# Tuning a nanobody against a DUF2240 family protein

The surface this nanobody covers is built from helices near the C-terminal end of its target, a DUF2240 family protein from Thermoplasmata, and the loops adjoining them. It mixes hydrophobic side chains with charged ones.

The target: MNELKTLVAFVFQRSGKEKMKEKDFYMLLSFELGWLTPGEGLKVIEKAIEENLMERENGELRPTFDHKSEEIPLGFTFNREMLGEMEGDLFTRICAKIVNDGGTGEKKVRGEIQRMAERLHVYPEVAALVVARKNNIDIGEFMDEAKRFVEES

The starting nanobody: QVQLVESGGGSAQPGGSLRLSCAVSGSGFIVVGLGWFRQAPGKQRELVARISSEGNTINYADSVKGRFTISRDNGWNTVYLQSNSLKPEDSAVYYCNVKVIDLELVRSVDYWGQGTQVTVSS

The two are predicted to dock like this:
Amino acid sequence: MNELKTLVAFVFQRSGKEKMKEKDFYMLLSFELGWLTPGEGLKVIEKAIEENLMERENGELRPTFDHKSEEIPLGFTFNREMLGEMEGDLFTRICAKIVNDGGTGEKKVRGEIQRMAERLHVYPEVAALVVARKNNIDIGEFMDEAKRFVEES
Amino acid sequence: QVQLVESGGGSAQPGGSLRLSCAVSGSGFIVVGLGWFRQAPGKQRELVARISSEGNTINYADSVKGRFTISRDNGWNTVYLQSNSLKPEDSAVYYCNVKVIDLELVRSVDYWGQGTQVTVSS
Repeated sequence: MNELKTLVAFVFQRSGKEKMKEKDFYMLLSFELGWLTPGEGLKVIEKAIEENLMERENGELRPTFDHKSEEIPLGFTFNREMLGEMEGDLFTRICAKIVNDGGTGEKKVRGEIQRMAERLHVYPEVAALVVARKNNIDIGEFMDEAKRFVEES
Repeated sequence: QVQLVESGGGSAQPGGSLRLSCAVSGSGFIVVGLGWFRQAPGKQRELVARISSEGNTINYADSVKGRFTISRDNGWNTVYLQSNSLKPEDSAVYYCNVKVIDLELVRSVDYWGQGTQVTVSS
């Protein structure tokens, strides 16, 4: 859920700086760490500003929260799949919630959703809701969007 | 909880037309199929037409192809059956069918209307 906040904290803790140039931020994520492309790093910056985790001032970024006290999990990494989750379509977000809240591996969850979609003859997005409910995962946040998805497909 | 309200039945002359409607309401489910079935006296209930959400596919019984048209509103809240070129053999009770994913029961469920009579006379 807060992987973006953790990422921002990680970057500033690693740098030891209270603010940094945008270029330094995305070049760190791309070339120094190898986690993202430079363009994906730019998307991270825009998302973090939209979510009020960073502010931009005169081409420089700074965190809006106490980044120094944020705990960084051992072995923390950030990849484009996590970026997709932040931007993610309905399917990706439901699948991620099942994985994160249910403690089940992504490959197993996707397989269950695929089998459910085939059995029930529904779009994978609807099958993902069924799988989430079978695992006692709260899907209330997805309901309005899921109805719109079915309406528009 | 699913509620179905059927309308549009009645009498027609051979070659005439009727439009059936079925409104779906309630919460806690996602509609994934809408359809019409019919049952004439002494016969088994049979499919007339159905729309499925996956692939947005439509299926008609052979006996009504080219004469009947199933449609729905954008919100999957109403299904229609435009019944043209009616024949006496189309006389039956027509039932609305709604297939949902019931998220409380965590399964697919079919719901049925009370039925509306269509009578085609000579």

Both chains are numbered sequentially, with no antibody numbering scheme. At the start, the binder's CDR1 touches target M143, CDR2 lies along the target's H121 to Y123 loop, and CDR3 reaches from target V122 to R133 and K134. Framework residue W76 rests on target V150 and E151.

Every structure and outcome here is an in silico prediction, with binding judged by a model's interface score and never measured. Each step makes changes to the binder that is the running best and is compared with it.

1. What happens with S53W, N56M and S108I? Computed binding goes down. Binder S53 donates or accepts a backbone hydrogen bond with target Y123, while N56 and S108 only graze the target. All three replacements are larger and more hydrophobic, so crowding is possible, but the variant has no reliable pose in which to check.

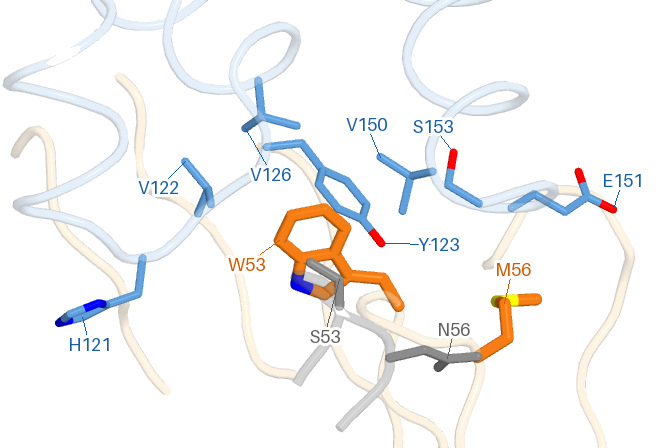
S53W and N56M near target H121, V122 and Y123, with old side chains in gray, new ones in orange and target residues in blue. Throughout, dashed lines are the polar contacts of just the one model drawn; some don't hold up in repeat predictions, and the text doesn't count them.

2. How do E54K and L103W fare together? The pair is predicted to bind more weakly. Binder E54 lies against target H121 and V122, and L103 against target I139 and M143. One change reverses a charge and the other adds a large ring. The model cannot place the variant with confidence, so neither can be singled out.

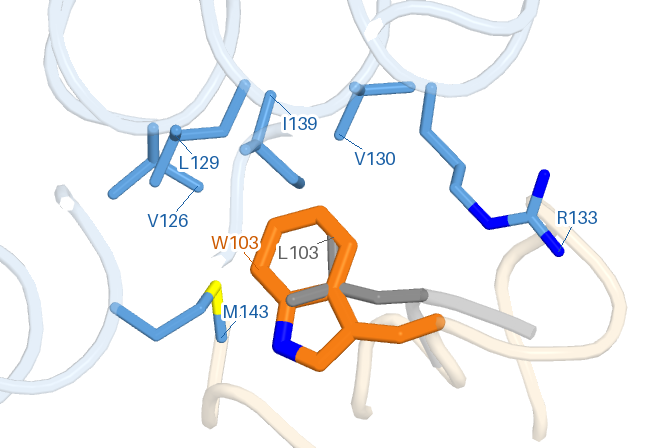
L103W among target V126, L129, V130, R133, I139 and M143.

3. What about I30H, E54D and I101R? This set is expected to reduce affinity. Binder I30 touches target M143, and I101 sits on target V122 and V126. Polar side chains may suit these greasy neighbors poorly, and the acid at 54 also gets shorter, though no dependable pose shows which matters.

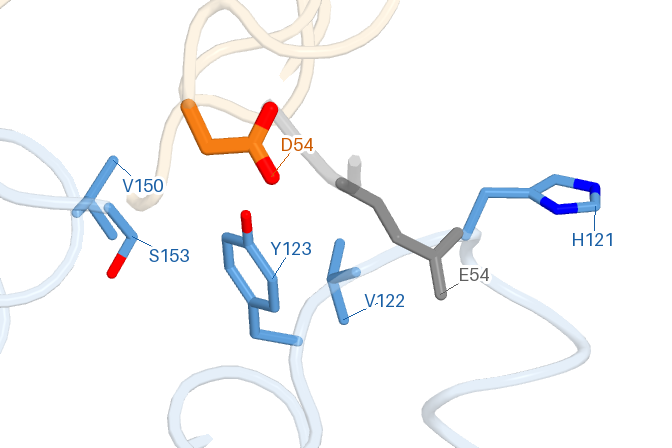
E54D, laid onto the earlier design's pose, beside target H121, V122 and Y123.

4. Where do I30L and S108F lead? The variant is inferior by the score. Leucine keeps the hydrophobic character of binder I30 beside target M143 but moves its branch point, while phenylalanine adds a ring where S108 brushes target L120. Shape could be the issue at either site, but the pose is uncertain.

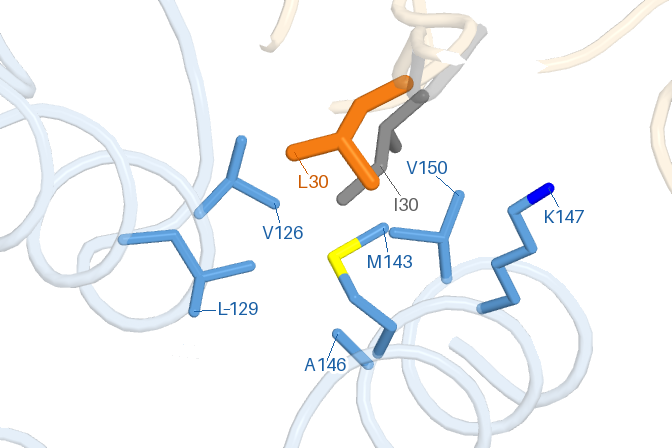
I30L, laid onto the earlier design's pose, near target V126, M143 and A146.

5. And I30E with E104R and S108V? Computed binding falls, and no convincing complex forms. The binder now offers an acid to target M143 and a positive charge where E104 skims target R133. Both are plausible mismatches, and the valine at 108 adds bulk near target L120.

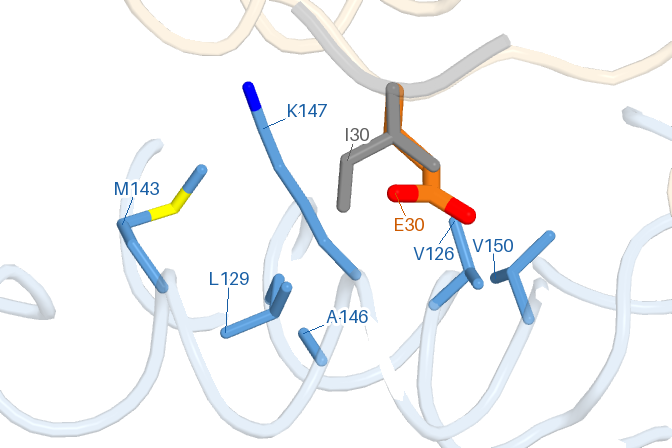
I30E, laid onto the earlier design's pose, near target L129, M143 and K147.

6. What do S53R, L103A and E104D do? They are predicted to weaken binding, and the starting design remains the running best. Alanine removes most of the binder side chain that meets target I139 and M143. Lost packing is a reasonable guess, but without a trustworthy pose, the long arginine and shorter acid are suspects too.

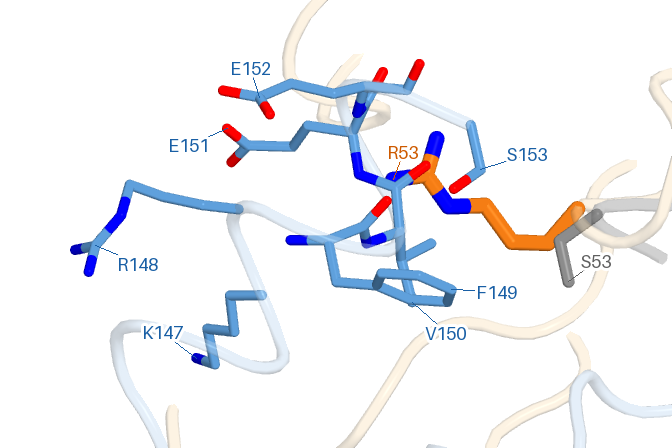
S53R, laid onto the earlier design's pose, with target residues K147 to S153.

7. How does the binder take I30F, V31Y and V106E? Computed binding stays about level, so the running best is unchanged. Binder F30 spreads beyond target M143 to V126, L129, A146 and K147, while Y31 finds no lasting partner and E106 keeps target K134 but leaves R133. Binder V32, I101 and L103 also lose packing, which may cancel what the ring gains.

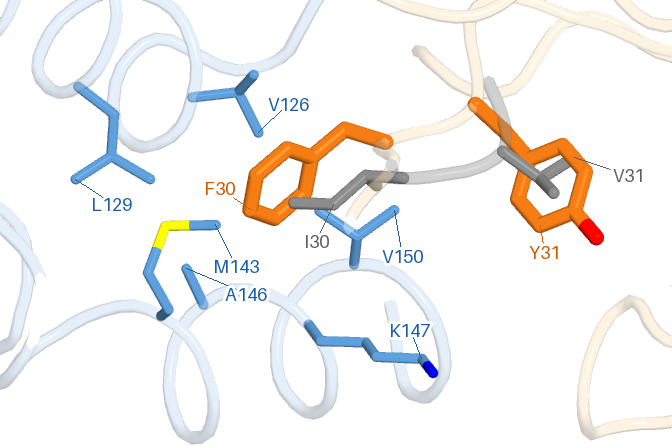
I30F and V31Y near target V126, L129, M143 and K147, with the old binder laid onto the new pose.

8. What comes of E54I and L103Y? The design is predicted to bind far more tightly and becomes the running best. Binder Y103 keeps the leucine's contacts, adds packing on target L129, V130 and R133, and hydrogen bonds to the backbone of target V126. Binder I54 extends its reach to target K23 and Y123, and I30 picks up target A146. The aromatic ring seems to fill its hydrophobic site more fully, though the two changes share the credit.

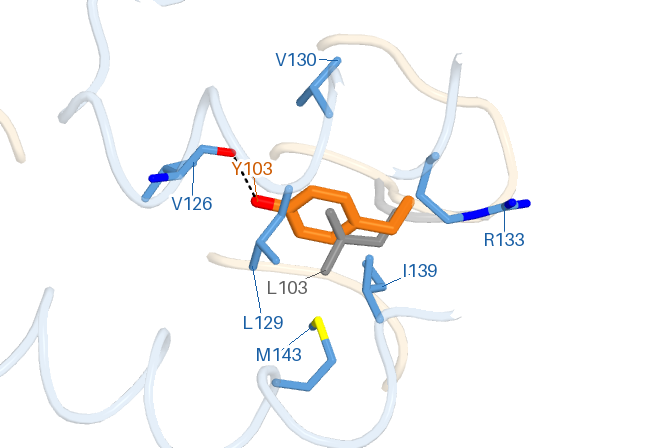
L103Y among target V126, L129, V130, R133 and M143, with the old binder laid onto the new pose.

9. What is the effect of F29L and I101V? Computed binding drops sharply. Binder F29 hardly meets the target, but I101 nestles against target L120, V122 and V126. Valine is one carbon shorter and might loosen that cluster, although the variant yields no firm pose to confirm it.

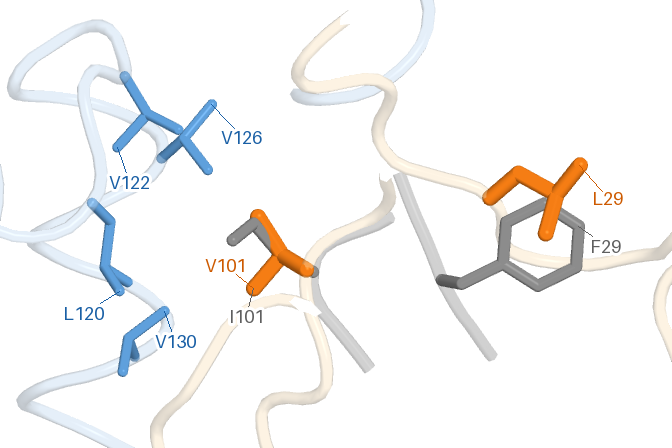
I101V and F29L, shown with target L120, V122, V126 and V130.

10. How about G26A with S53R? These changes are expected to reduce affinity greatly, and the pose becomes unreliable. Binder G26 has no steady partner, but replacing glycine can restrict a loop. Arginine is also much larger than S53, whose backbone bonds to target Y123. Either could disturb the fit.

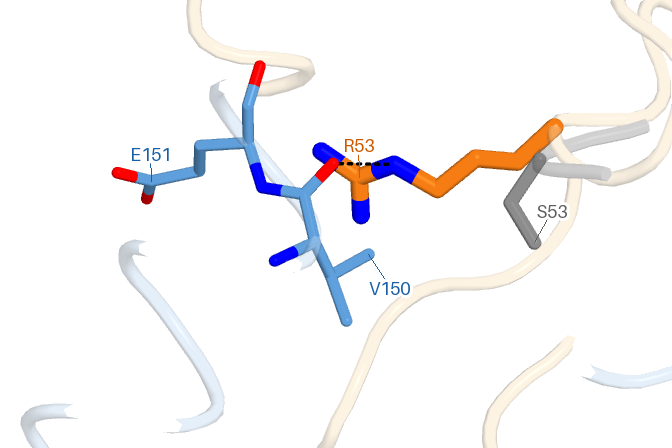
S53R near target V150 and E151.

11. What follows from F29S and I30F? The variant is far inferior by the score. Binder I30 now rests on target M143, A146, K147 and V150, while F29 is peripheral. A ring at 30 was tolerated in step 7, so its effect may depend on the surrounding residues. With no credible pose, the cause stays open.

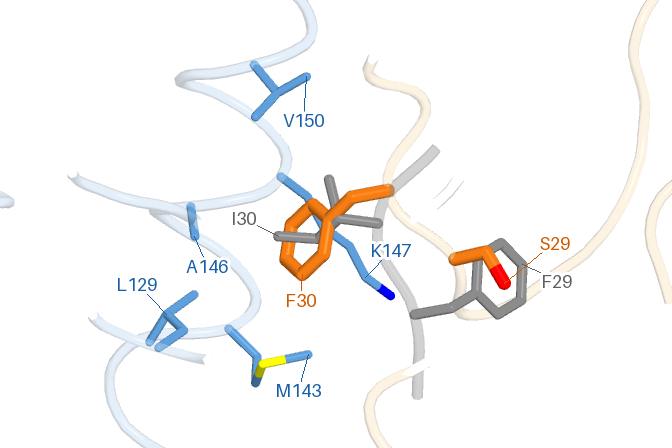
I30F and F29S near target M143, A146, K147 and V150.

12. What if I54P is paired with V106P? Predicted binding is much weaker. Binder I54 covers target K23 and the H121 to Y123 loop, and V106 leans on target R133 and K134. Proline restricts the backbone and removes its amide hydrogen, so either binder loop could be distorted. The model settles on no clear arrangement.

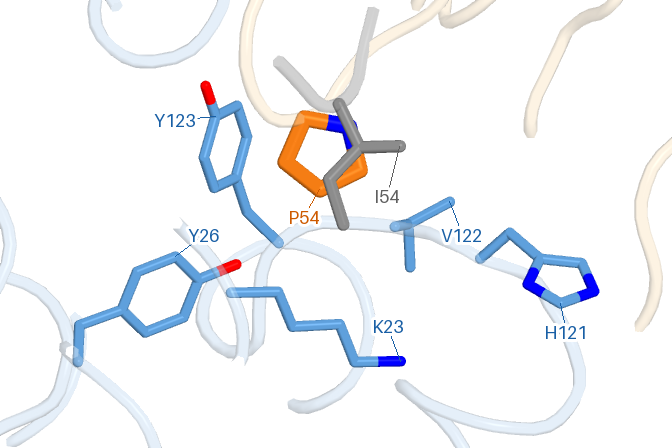
I54P beside target K23, H121, V122 and Y123.

13. How do G26R and N56D turn out? Computed binding goes down steeply. Binder R26 gains a salt bridge to target E151 and E104 gains one to target R133, while D56 holds no steady contact. However, binder S53 and Y103 lose their hydrogen bonds to target Y123 and V126, and W76 leaves target V150. The new charge pairs apparently cannot make up for the altered fit.

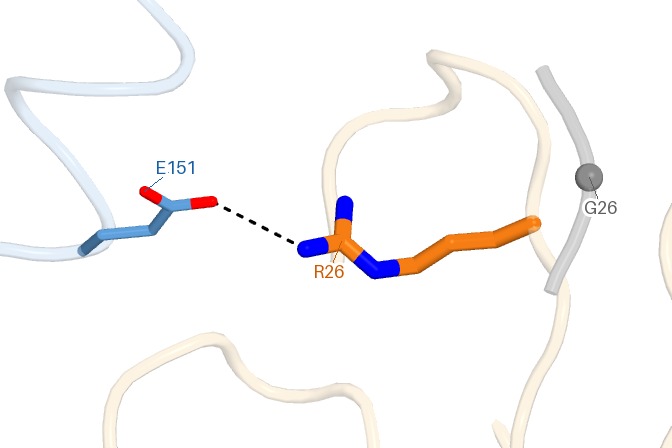
G26R and target E151, with the old binder laid onto the new pose.

14. What happens with E104D, V106W and R107E? The trio is predicted to bind far more weakly. It shortens the binder acid near target R133, puts a large ring where V106 meets target R133 and K134, and reverses the charge at 107, which had no steady partner. No reliable pose emerges to explain the loss.

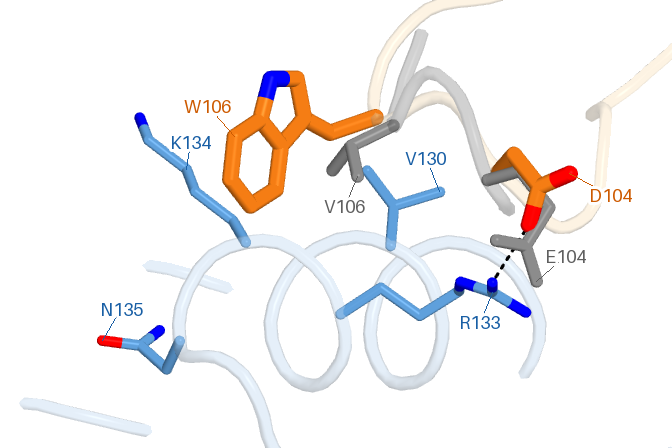
V106W and E104D near target V130, R133, K134 and N135.

15. Where do I54P, G55P and Y103L leave the design? It is inferior by the score, so the step 8 design stays the running best. Binder L103 still meets target L129, V130 and M143, but loses R133, I139 and the hydrogen bond to V126. In CDR2, P54 gives up target K23, and both backbone bonds to target Y123 disappear. Binder N56 gains bonds to the backbone of target V150 and E151, evidently too little to compensate.

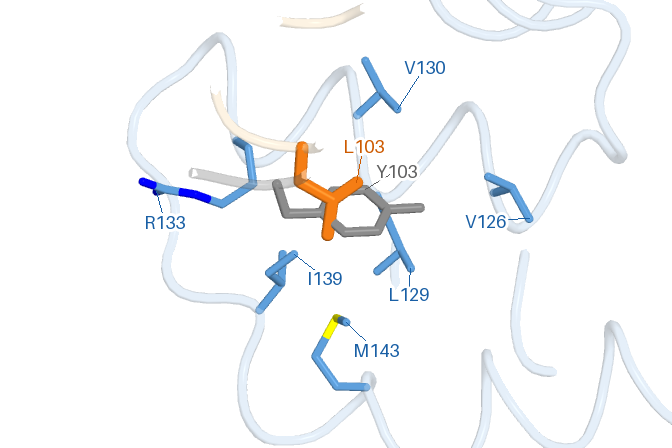
Y103L among target V126, L129, V130, R133, I139 and M143.

16. What do Y103W and V106W bring? They are expected to enhance affinity, and both enter the running best. Binder W103 packs against the same five target residues as the tyrosine, without its hydrogen bonds. W106 stays on target K134 and makes a backbone hydrogen bond to target R119. Binder E104 pairs with target R133, and I101 trades target V122 for V130, while S53 loses its bond to target Y123. Both tryptophans appeared in earlier losing sets, so context seems to matter.

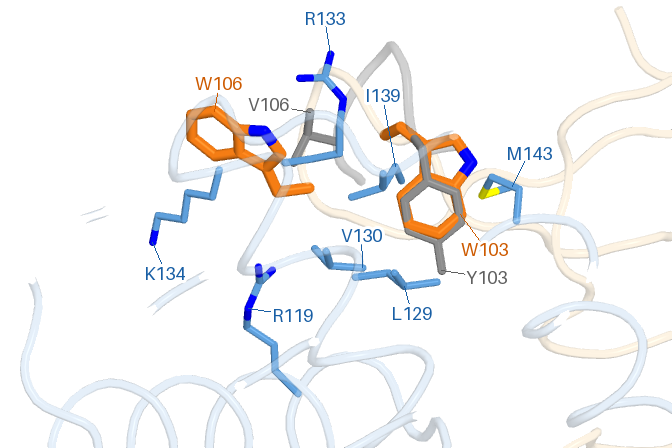
Y103W and V106W with target R119, L129, V130, R133, K134 and M143.

17. How do F29Y, S52Y and I54K perform? Computed binding goes up, and all three are carried forward. Binder Y52 packs on target H121, which the serine only brushed, and N56 gains a hydrogen bond to the backbone of target S153. K54 keeps the isoleucine's contacts with target H121 to Y123, probably through its long carbon chain. Y29 remains marginal. The new ring at 52 is a plausible contributor, though it is not tested alone.

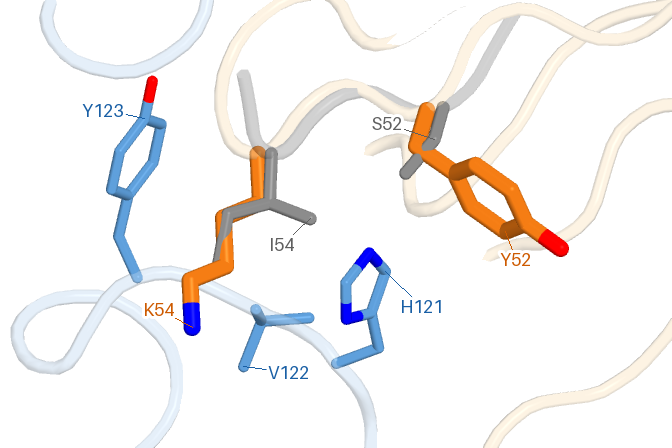
I54K and S52Y against target H121, V122 and Y123.

18. What results from Y29S, R107E and S108A? The variant is predicted to bind more tightly and becomes the running best. Binder R107 sat close to target R119, a like charge, and E107 now forms a salt bridge with it. S29 and A108 touch the target only lightly. Target K147 loses binder I30 but gains a backbone hydrogen bond from G28. The charge reversal is the likeliest explanation, although it did not rescue step 14.

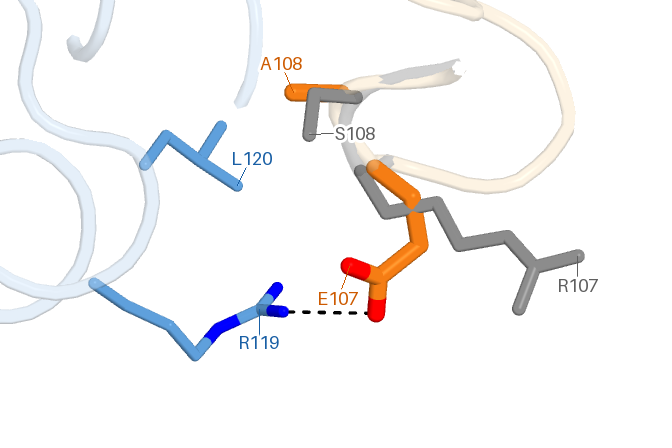
R107E and S108A beside target R119 and L120.

The step 18 design is the best overall, with a confidently modelled interface and far stronger predicted binding than the start. Relative to the start, it carries F29S, S52Y, E54K, L103W, V106W, R107E and S108A.

Its sequence: QVQLVESGGGSAQPGGSLRLSCAVSGSGSIVVGLGWFRQAPGKQRELVARIYSKGNTINYADSVKGRFTISRDNGWNTVYLQSNSLKPEDSAVYYCNVKVIDWELWEAVDYWGQGTQVTVSS

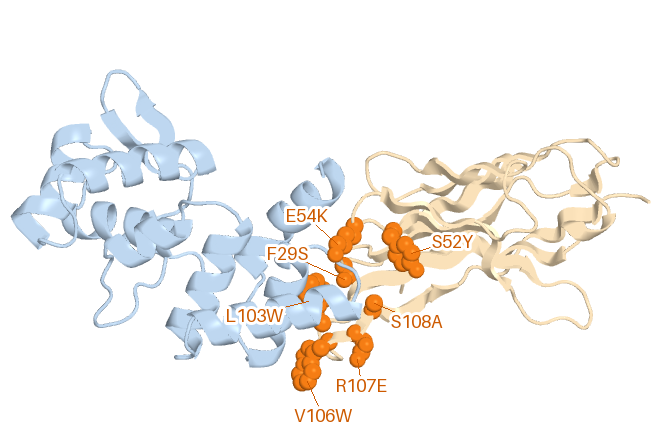
The whole final complex, with the target in pale blue, the binder in pale orange and side chains that differ from the start as orange spheres.

So what does this target want? The predictions favor a large aromatic residue at binder position 103, filling the site formed by target L129, V130, R133, I139 and M143. They favor isoleucine at binder 30 and 101, covering the neighboring hydrophobic surface around target V126.

Along the target's H121 to Y123 loop, the preferred binder has a ring at 52, a side chain with ample hydrocarbon at 54, and glycine at 55 making a backbone bond. Near target R119 and K134, it has tryptophan at 106 and an acid at 107. Binder W76 and N56 hold the target's C-terminal end.

The predictions disfavor sets that put proline in these binder loops, large residues at 53, polar residues at 30 or 101, or anything bulkier than serine at 108. Replacing G26 or E104 also appears only in losing variants. Because changes always come in groups, these are tendencies, and a residue that fares badly in one combination can suit another.